The target is a DUF5615 domain-containing protein from Alphaproteobacteria.

Target sequence: MLSGTTISFLTDQNVPESVPKLLIGHGHDLVRVRDIMSADAKDPVVAAAAMAAGRTLITWDRDFNHQRFLKPRFAALSRIGFSCPEPDGAARLKEVLDLIEFTFARADGAPVKILVGKDKIQIRC

Starting minibinder sequence: SSRRERFFFAWRRLKSGRLVLIARLVPPEVKEEEAENEEVLRARARSSMRVPVGSPAEAIARFKRQYQ

The predicted pose of the binder on its target:
């Protein structure tokens, strides 16, 4: 087994449970937002928690792509955003998980930004 | 803390059904907020690769060779 890299995740409120199940099944460390903060926690609080814990945020919320999360305060936030339909998320993630693991290994702690769409994936690091 | 070139990687499935791998090296001067804009990435890249691939596995293999 040469998976090589364990990634630490924080899943947002709106993430289908098939996604955490897939990631945990592949040996990754995952915490769900609902298990560590209130259901009404605001996006900047969620982002700050992810950064403070060294966790990559998984979300369908496009607000994390907007201007306030591009400011230097949030530059260290690693995130995987999905723009595909929520029921398709785990299947899309399974298709690209090897690439994601390679990317995090190569990034060596630098922030990684990923968008997983219906017919595309984009990675910046 | 090094200011190194960053990379952008994408694959896209075209209407024809073919996959295209896109990879770009982007100068460190491109700010985080600018790098979220695909048009800025395309305009500011120092080098770009745009090649057809037969599968997601081929895209991954090609990317690993290029950016290992």
């Amino acid at each position: 087994m040469l998976s090589g890299t364990t990634i630490s995740f924080l899943t947002d409120q709106n993430v289908p449970e098939s996604v955490p199940k897939l990631l945990i099944g592949h040996g990754h460390d995952l915490v769900r937002v609902r298990d560590i903060m209130s259901a009404d926690a605001k996006d900047p609080v969620v982002a700050a928690a992810a950064m403070a814990a060294g966790r990559t945020l998984i979300t369908w919320d496009r607000d994390f792509n907007h201007q306030r999360f591009l400011k230097p305060r949030f530059a260290a936030l690693s995130r995987i955003g999905f723009s595909c339909p929520e029921p398709d998320g785990a299947a899309r993630l399974k298709e690209v998980l090897d690439l994601i693991e390679f990317t995090f290994a190569r990034a060596d702690g630098a922030p990684v930004k990923i968008l997983v769409g219906k017919d595309k994936i984009q990675i910046r690091c | 803390s090094s200011r190194r070139e960053r990379f952008f990687f994408a694959w896209r499935r075209l209407k024809s059904g073919r996959l295209v791998l896109i990879a770009r090296l982007v100068p460190p001067e491109v700010k985080e907020e600018e790098a979220e804009n695909e048009e800025v990435l395309r305009a500011r890249a120092r080098s770009s690769m745009r090649v057809p691939v037969g599968s997601p596995a081929e895209a991954i293999a090609r990317f690993k060779r290029q950016y290992q």

All structures and binding effects here are computed predictions, not measurements.

## Round 1: F9A

Binder F9, in the first strand, rests against target L99 and I123 and forms a backbone hydrogen bond with I123. True or false: F9A is predicted to bind less tightly than the starting design.

Result: True. No reliable bound arrangement emerges, probably because alanine leaves this hydrophobic patch uncovered. The starting design remains the current lead.

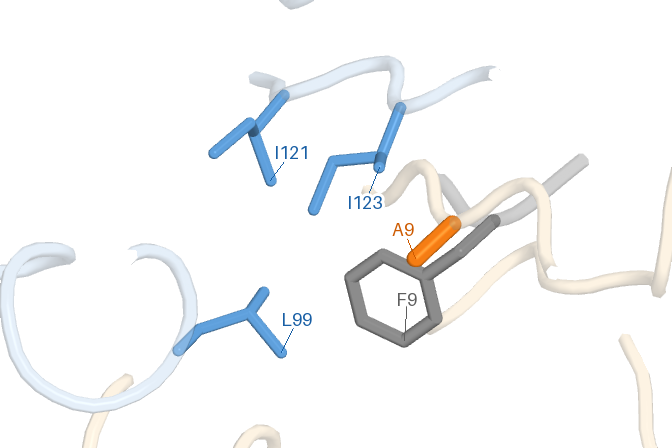
F9A beside target L99, I121 and I123, with the old side chain gray, the new one orange and target residues blue. These views use one predicted model apiece and draw its polar contacts as dashes; the discussion ignores those that don't recur across predictions.

## Round 2: F63K

Binder F63, in the third helix, touches target L99 and F102. Does predicted binding get worse or better with F63K?

Result: Far worse, with no dependable placement on the target. Burying a charge against these nonpolar residues is likely costly.

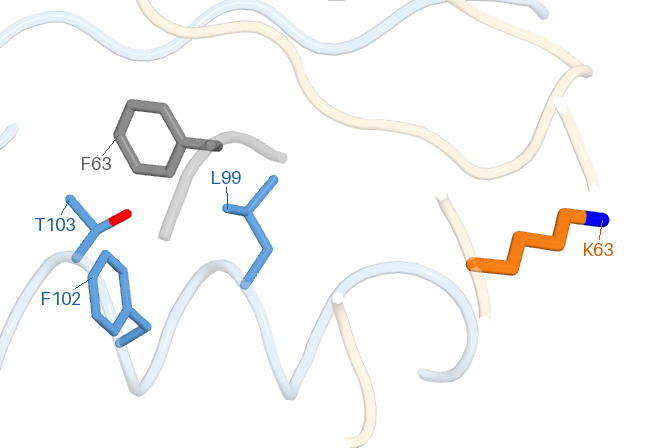
F63K, overlaid on the earlier pose, near target L99, F102 and T103.

## Round 3: W11L

Binder W11, in the first strand, contacts target V96 and I121, pairing backbones with I121. How would you characterise the impact of W11L on the bound state?

Result: The modelled bound state is stabilised, and this becomes the current lead. Leucine keeps the backbone bond but gives up the ring's packing. Contacts shift elsewhere too: binder I60 gains target D98, while binder P56 leaves target E95. A smaller side chain may let the binder settle more comfortably.

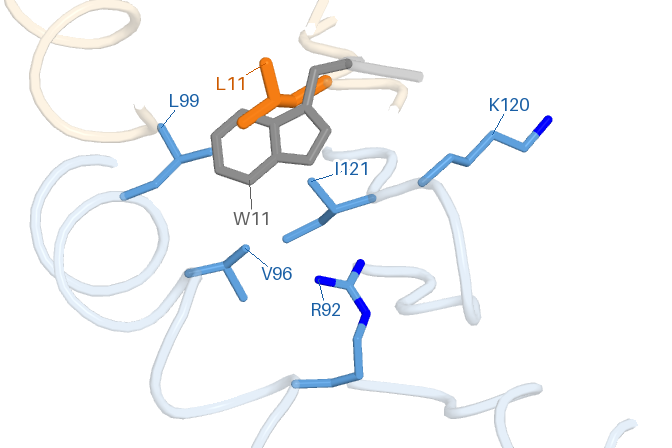
W11L with target V96, L99 and I121.

## Round 4: I60L

Binder I60, in the third helix, lies against target D98, L99 and F102. Is the effect of I60L on predicted affinity enhancing, neutral or detrimental?

Result: Neutral, so the current lead stands. Leucine touches the same residues, and its similar size and hydrophobicity probably make it an even exchange.

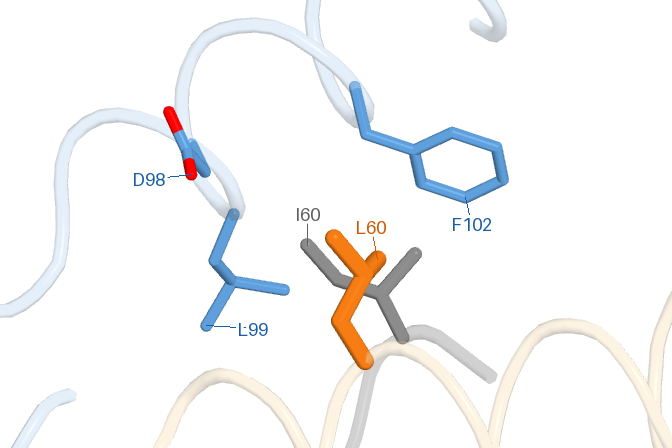
I60L with target D98, L99 and F102.

## Round 5: F63V

In the current lead, binder F63 touches target F102 and R106. True or false: F63V is expected to loosen binding.

Result: False; predicted binding tightens, and the mutation is kept. Valine meets target L99 and F102, and binder K64 regains a salt bridge to target D98. Unlike lysine, valine keeps the site nonpolar, and it may fit more easily than a ring.

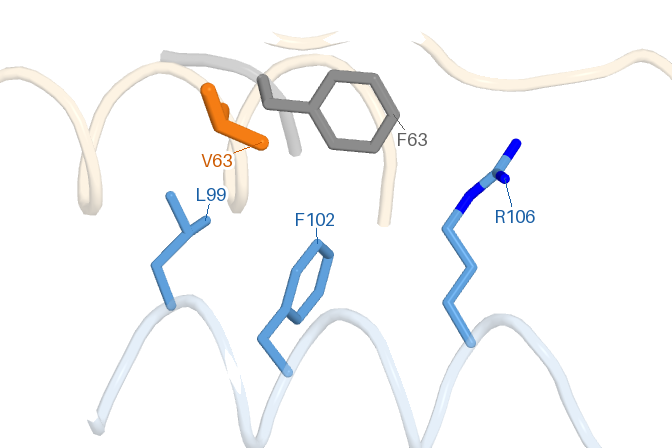
F63V with target L99, F102 and R106.

## Round 6: F9A+I60L+Y67W

Binder F9 contacts target L99 and I123, and binder I60 contacts target D98 and L99. Binder Y67, in the terminal loop, makes a backbone hydrogen bond to target R106. Does binding get worse or better with F9A+I60L+Y67W?

Result: Better, by prediction, and all three are carried forward. W67 keeps the hydrogen bond and spreads across target F102, T103, R106 and C125. L60 adds target F102, while A9 retains only its backbone bond to target I123. The broad tryptophan ring may offset the packing lost at binder position 9, but no single mutation can be credited.

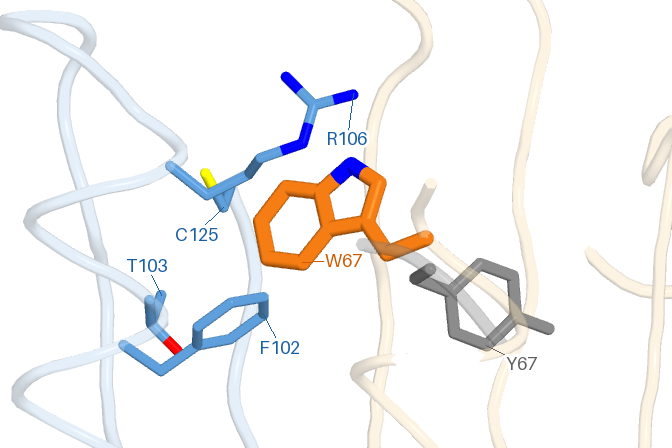
Y67W with target F102, T103, R106 and C125.

## Round 7: R62F

Binder R62, in the third helix, has no lasting contact with the target. What does R62F do to the bound state?

Result: The modelled bound state is greatly destabilised. Phenylalanine makes no lasting contact either, and binder W67 loses target T103. That hardly explains so large an effect; an exposed hydrophobic ring may suit the helix poorly.

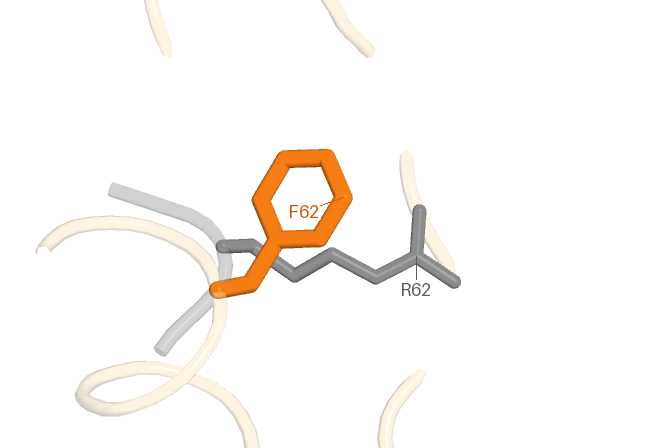
R62F, with no target residue near enough to draw.

## Round 8: R4Q+A9S+K64H

Binder R4, in a loop, sits near the similarly charged target R106. Binder A9 pairs backbones with target I123, and binder K64, in the third helix, leans on target F102. Is R4Q+A9S+K64H enhancing, neutral or detrimental for predicted affinity?

Result: Strongly detrimental, and no convincing complex forms in the model. Polar serine may be unwelcome beside target I123, though the three effects cannot be separated.

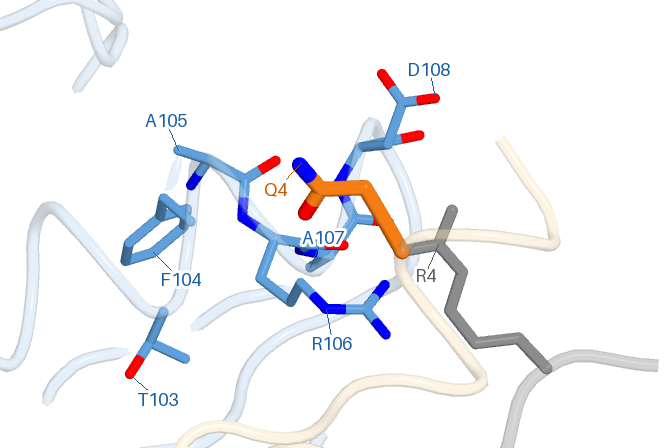
R4Q, overlaid on the earlier pose, near target R106, A107 and D108.

## Round 9: E32W

Binder E32, in the first helix, only grazes target L70 and K113. True or false: E32W is predicted to bind less tightly than the current lead.

Result: False; computed binding is roughly equal, and the mutation is not kept. Tryptophan reaches target L70, A75, P111, K113 and R124, so extra contact in this area apparently adds little.

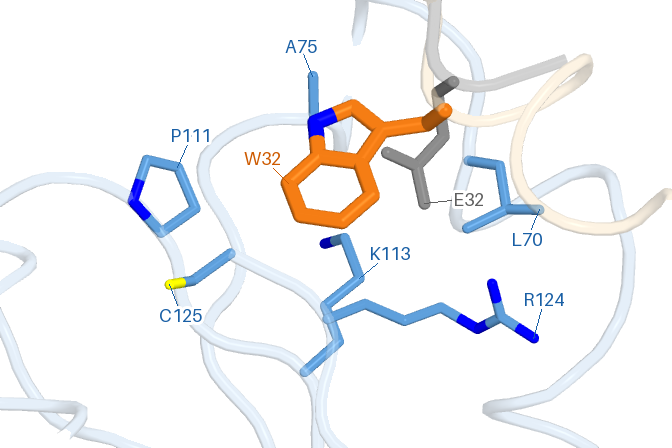
E32W with target L70, A75, P111, K113 and R124.

## Round 10: Q66F

Binder Q66, in the third helix, makes no consistent target contact. Does predicted binding get worse or better with Q66F?

Result: Better, most likely, and this becomes the current lead. F66 also stays off the target, while binder F7 gains target I123 and binder W67 loses target F102. The contacts offer no clear explanation, so the benefit may be indirect.

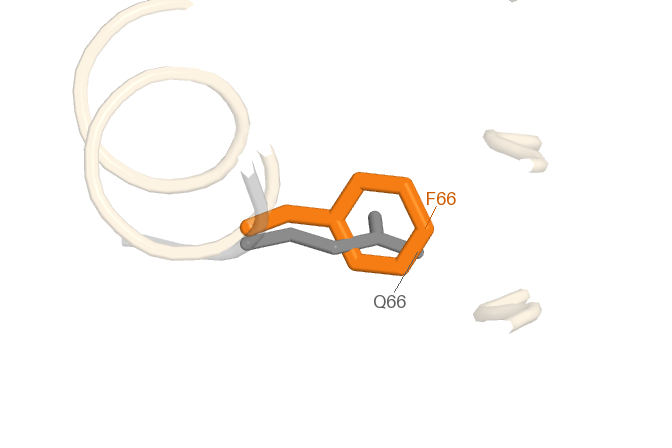
Q66F, with no target residue within drawing range.

## Round 11: L11F

Binder L11 now touches target I121 as well as pairing with its backbone. How does L11F affect the bound state?

Result: The computed bound state is severely destabilised. Phenylalanine still touches target I121, but the backbone bond disappears. Since leucine also outperforms tryptophan, aromatic bulk seems to fit poorly here.

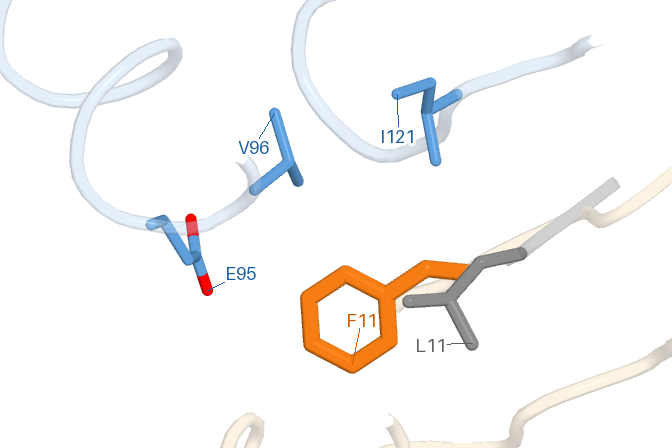
L11F with target E95, V96 and I121.

## Round 12: A9Q

Binder A9 holds target I123 through its backbone alone. How would you classify A9Q for predicted affinity: enhancing, neutral or detrimental?

Result: Highly detrimental, leaving no trustworthy bound structure. A polar amide probably suits the hydrophobic surface around target I123 badly.

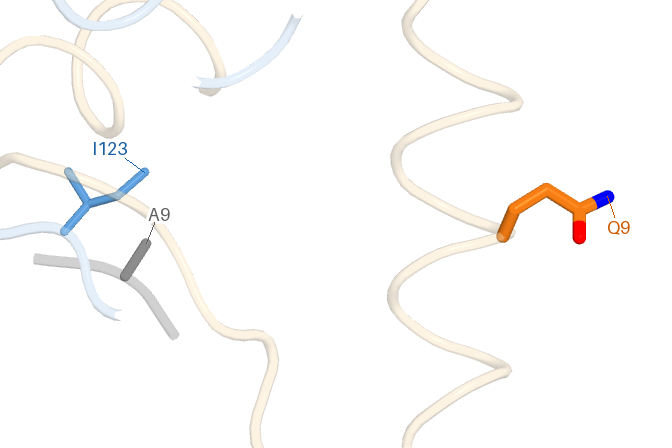
A9Q, overlaid on the earlier pose, beside target I123.

## Round 13: L41Q

Binder L41, in the second helix, just brushes target R124. True or false: L41Q weakens predicted binding.

Result: True. Glutamine finds no stable contact, binder A35 loses its backbone hydrogen bond to target R124, and binder E36 leaves target L70. Leucine may help position the binder's first helix, which carries both.

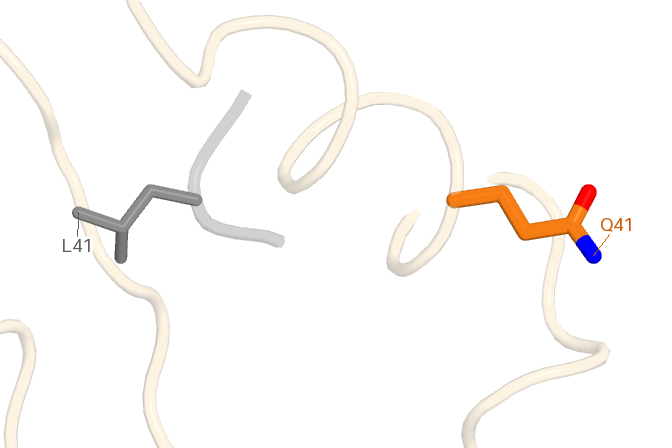
L41Q, with the old binder overlaid on the new pose and no target residue close enough to show.

## Round 14: V63F

Binder V63 nestles against target L99 and F102. Does binding get worse or better with V63F?

Result: Worse, according to the prediction, so valine stays. The ring keeps both contacts and adds target I123, yet, as in round 5, the compact side chain appears to fit better.

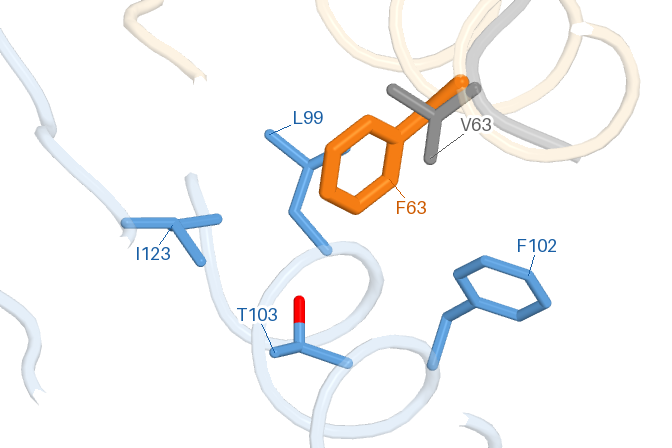
V63F with target L99, F102, T103 and I123.

## Round 15: K64Y

Binder K64 lies along target F102. What is the impact of K64Y on the bound state?

Result: The modelled bound state is essentially unaltered, and lysine stays. Tyrosine also touches target F102, suggesting that its ring and lysine's hydrocarbon stem serve about equally well.

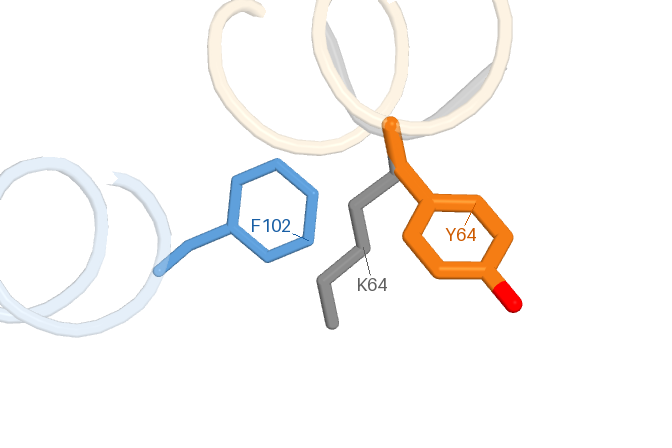
K64Y beside target F102.

## Round 16: A10S

Binder A10, in the first strand, lightly touches target K120, I121 and Q122. Is A10S enhancing, neutral or detrimental for predicted affinity?

Result: Neutral, leaving the current lead in place. Serine rests against target Q122, a polar neighbour that probably tolerates a small hydroxyl group.

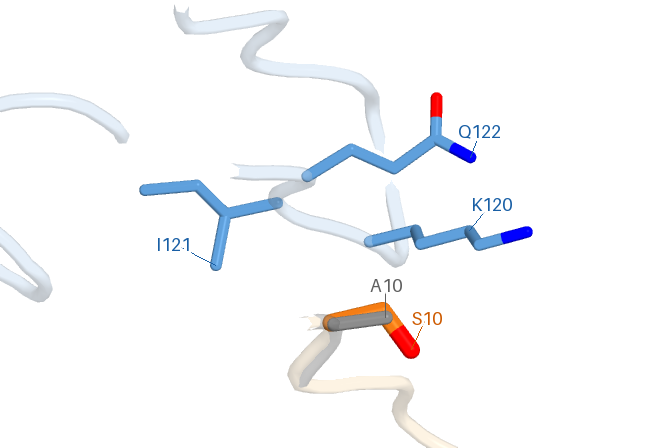
A10S with target K120, I121 and Q122.

## The best design

The best design overall carries F9A+W11L+I60L+F63V+Q66F+Y67W. It is predicted to bind far better than the start, with a confidently modelled interface.

Its sequence: SSRRERFFAALRRLKSGRLVLIARLVPPEVKEEEAENEEVLRARARSSMRVPVGSPAEALARVKRFWQ

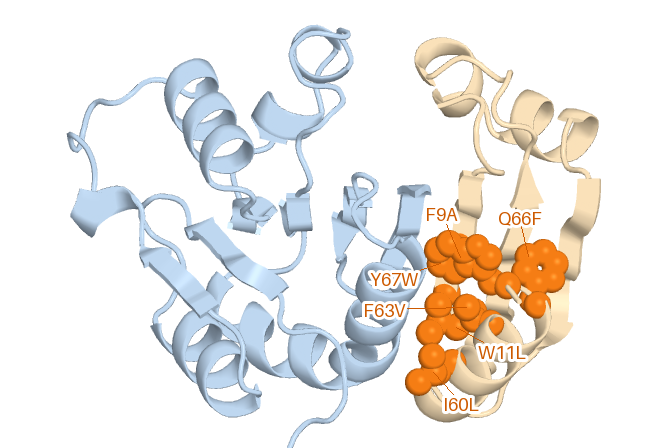
The whole final complex, with the target pale blue, the binder pale orange and side chains that differ from the start as orange spheres.

## What does this target want from a binder?

The predictions favor a strand that pairs backbones with the target, joining binder positions 7, 9, 11 and 13 to target C125, I123, I121 and D119. Binder position 11 prefers leucine to an aromatic ring. Position 9 seems best kept nonpolar, with alanine succeeding only alongside other mutations.

They also favor a helix covering target L99 and F102, with leucine or isoleucine at binder position 60 and compact valine at 63. The best design adds binder W67 against target T103, R106 and C125. Away from the main contacts, binder L41, R62 and F66 each outperform the alternative tried.

The changes to avoid are lysine or phenylalanine at binder position 63, aromatics at 11, glutamine at 9 or 41, and phenylalanine at 62. Extra contact alone, as at binder positions 32 and 63, does not ensure better predicted binding.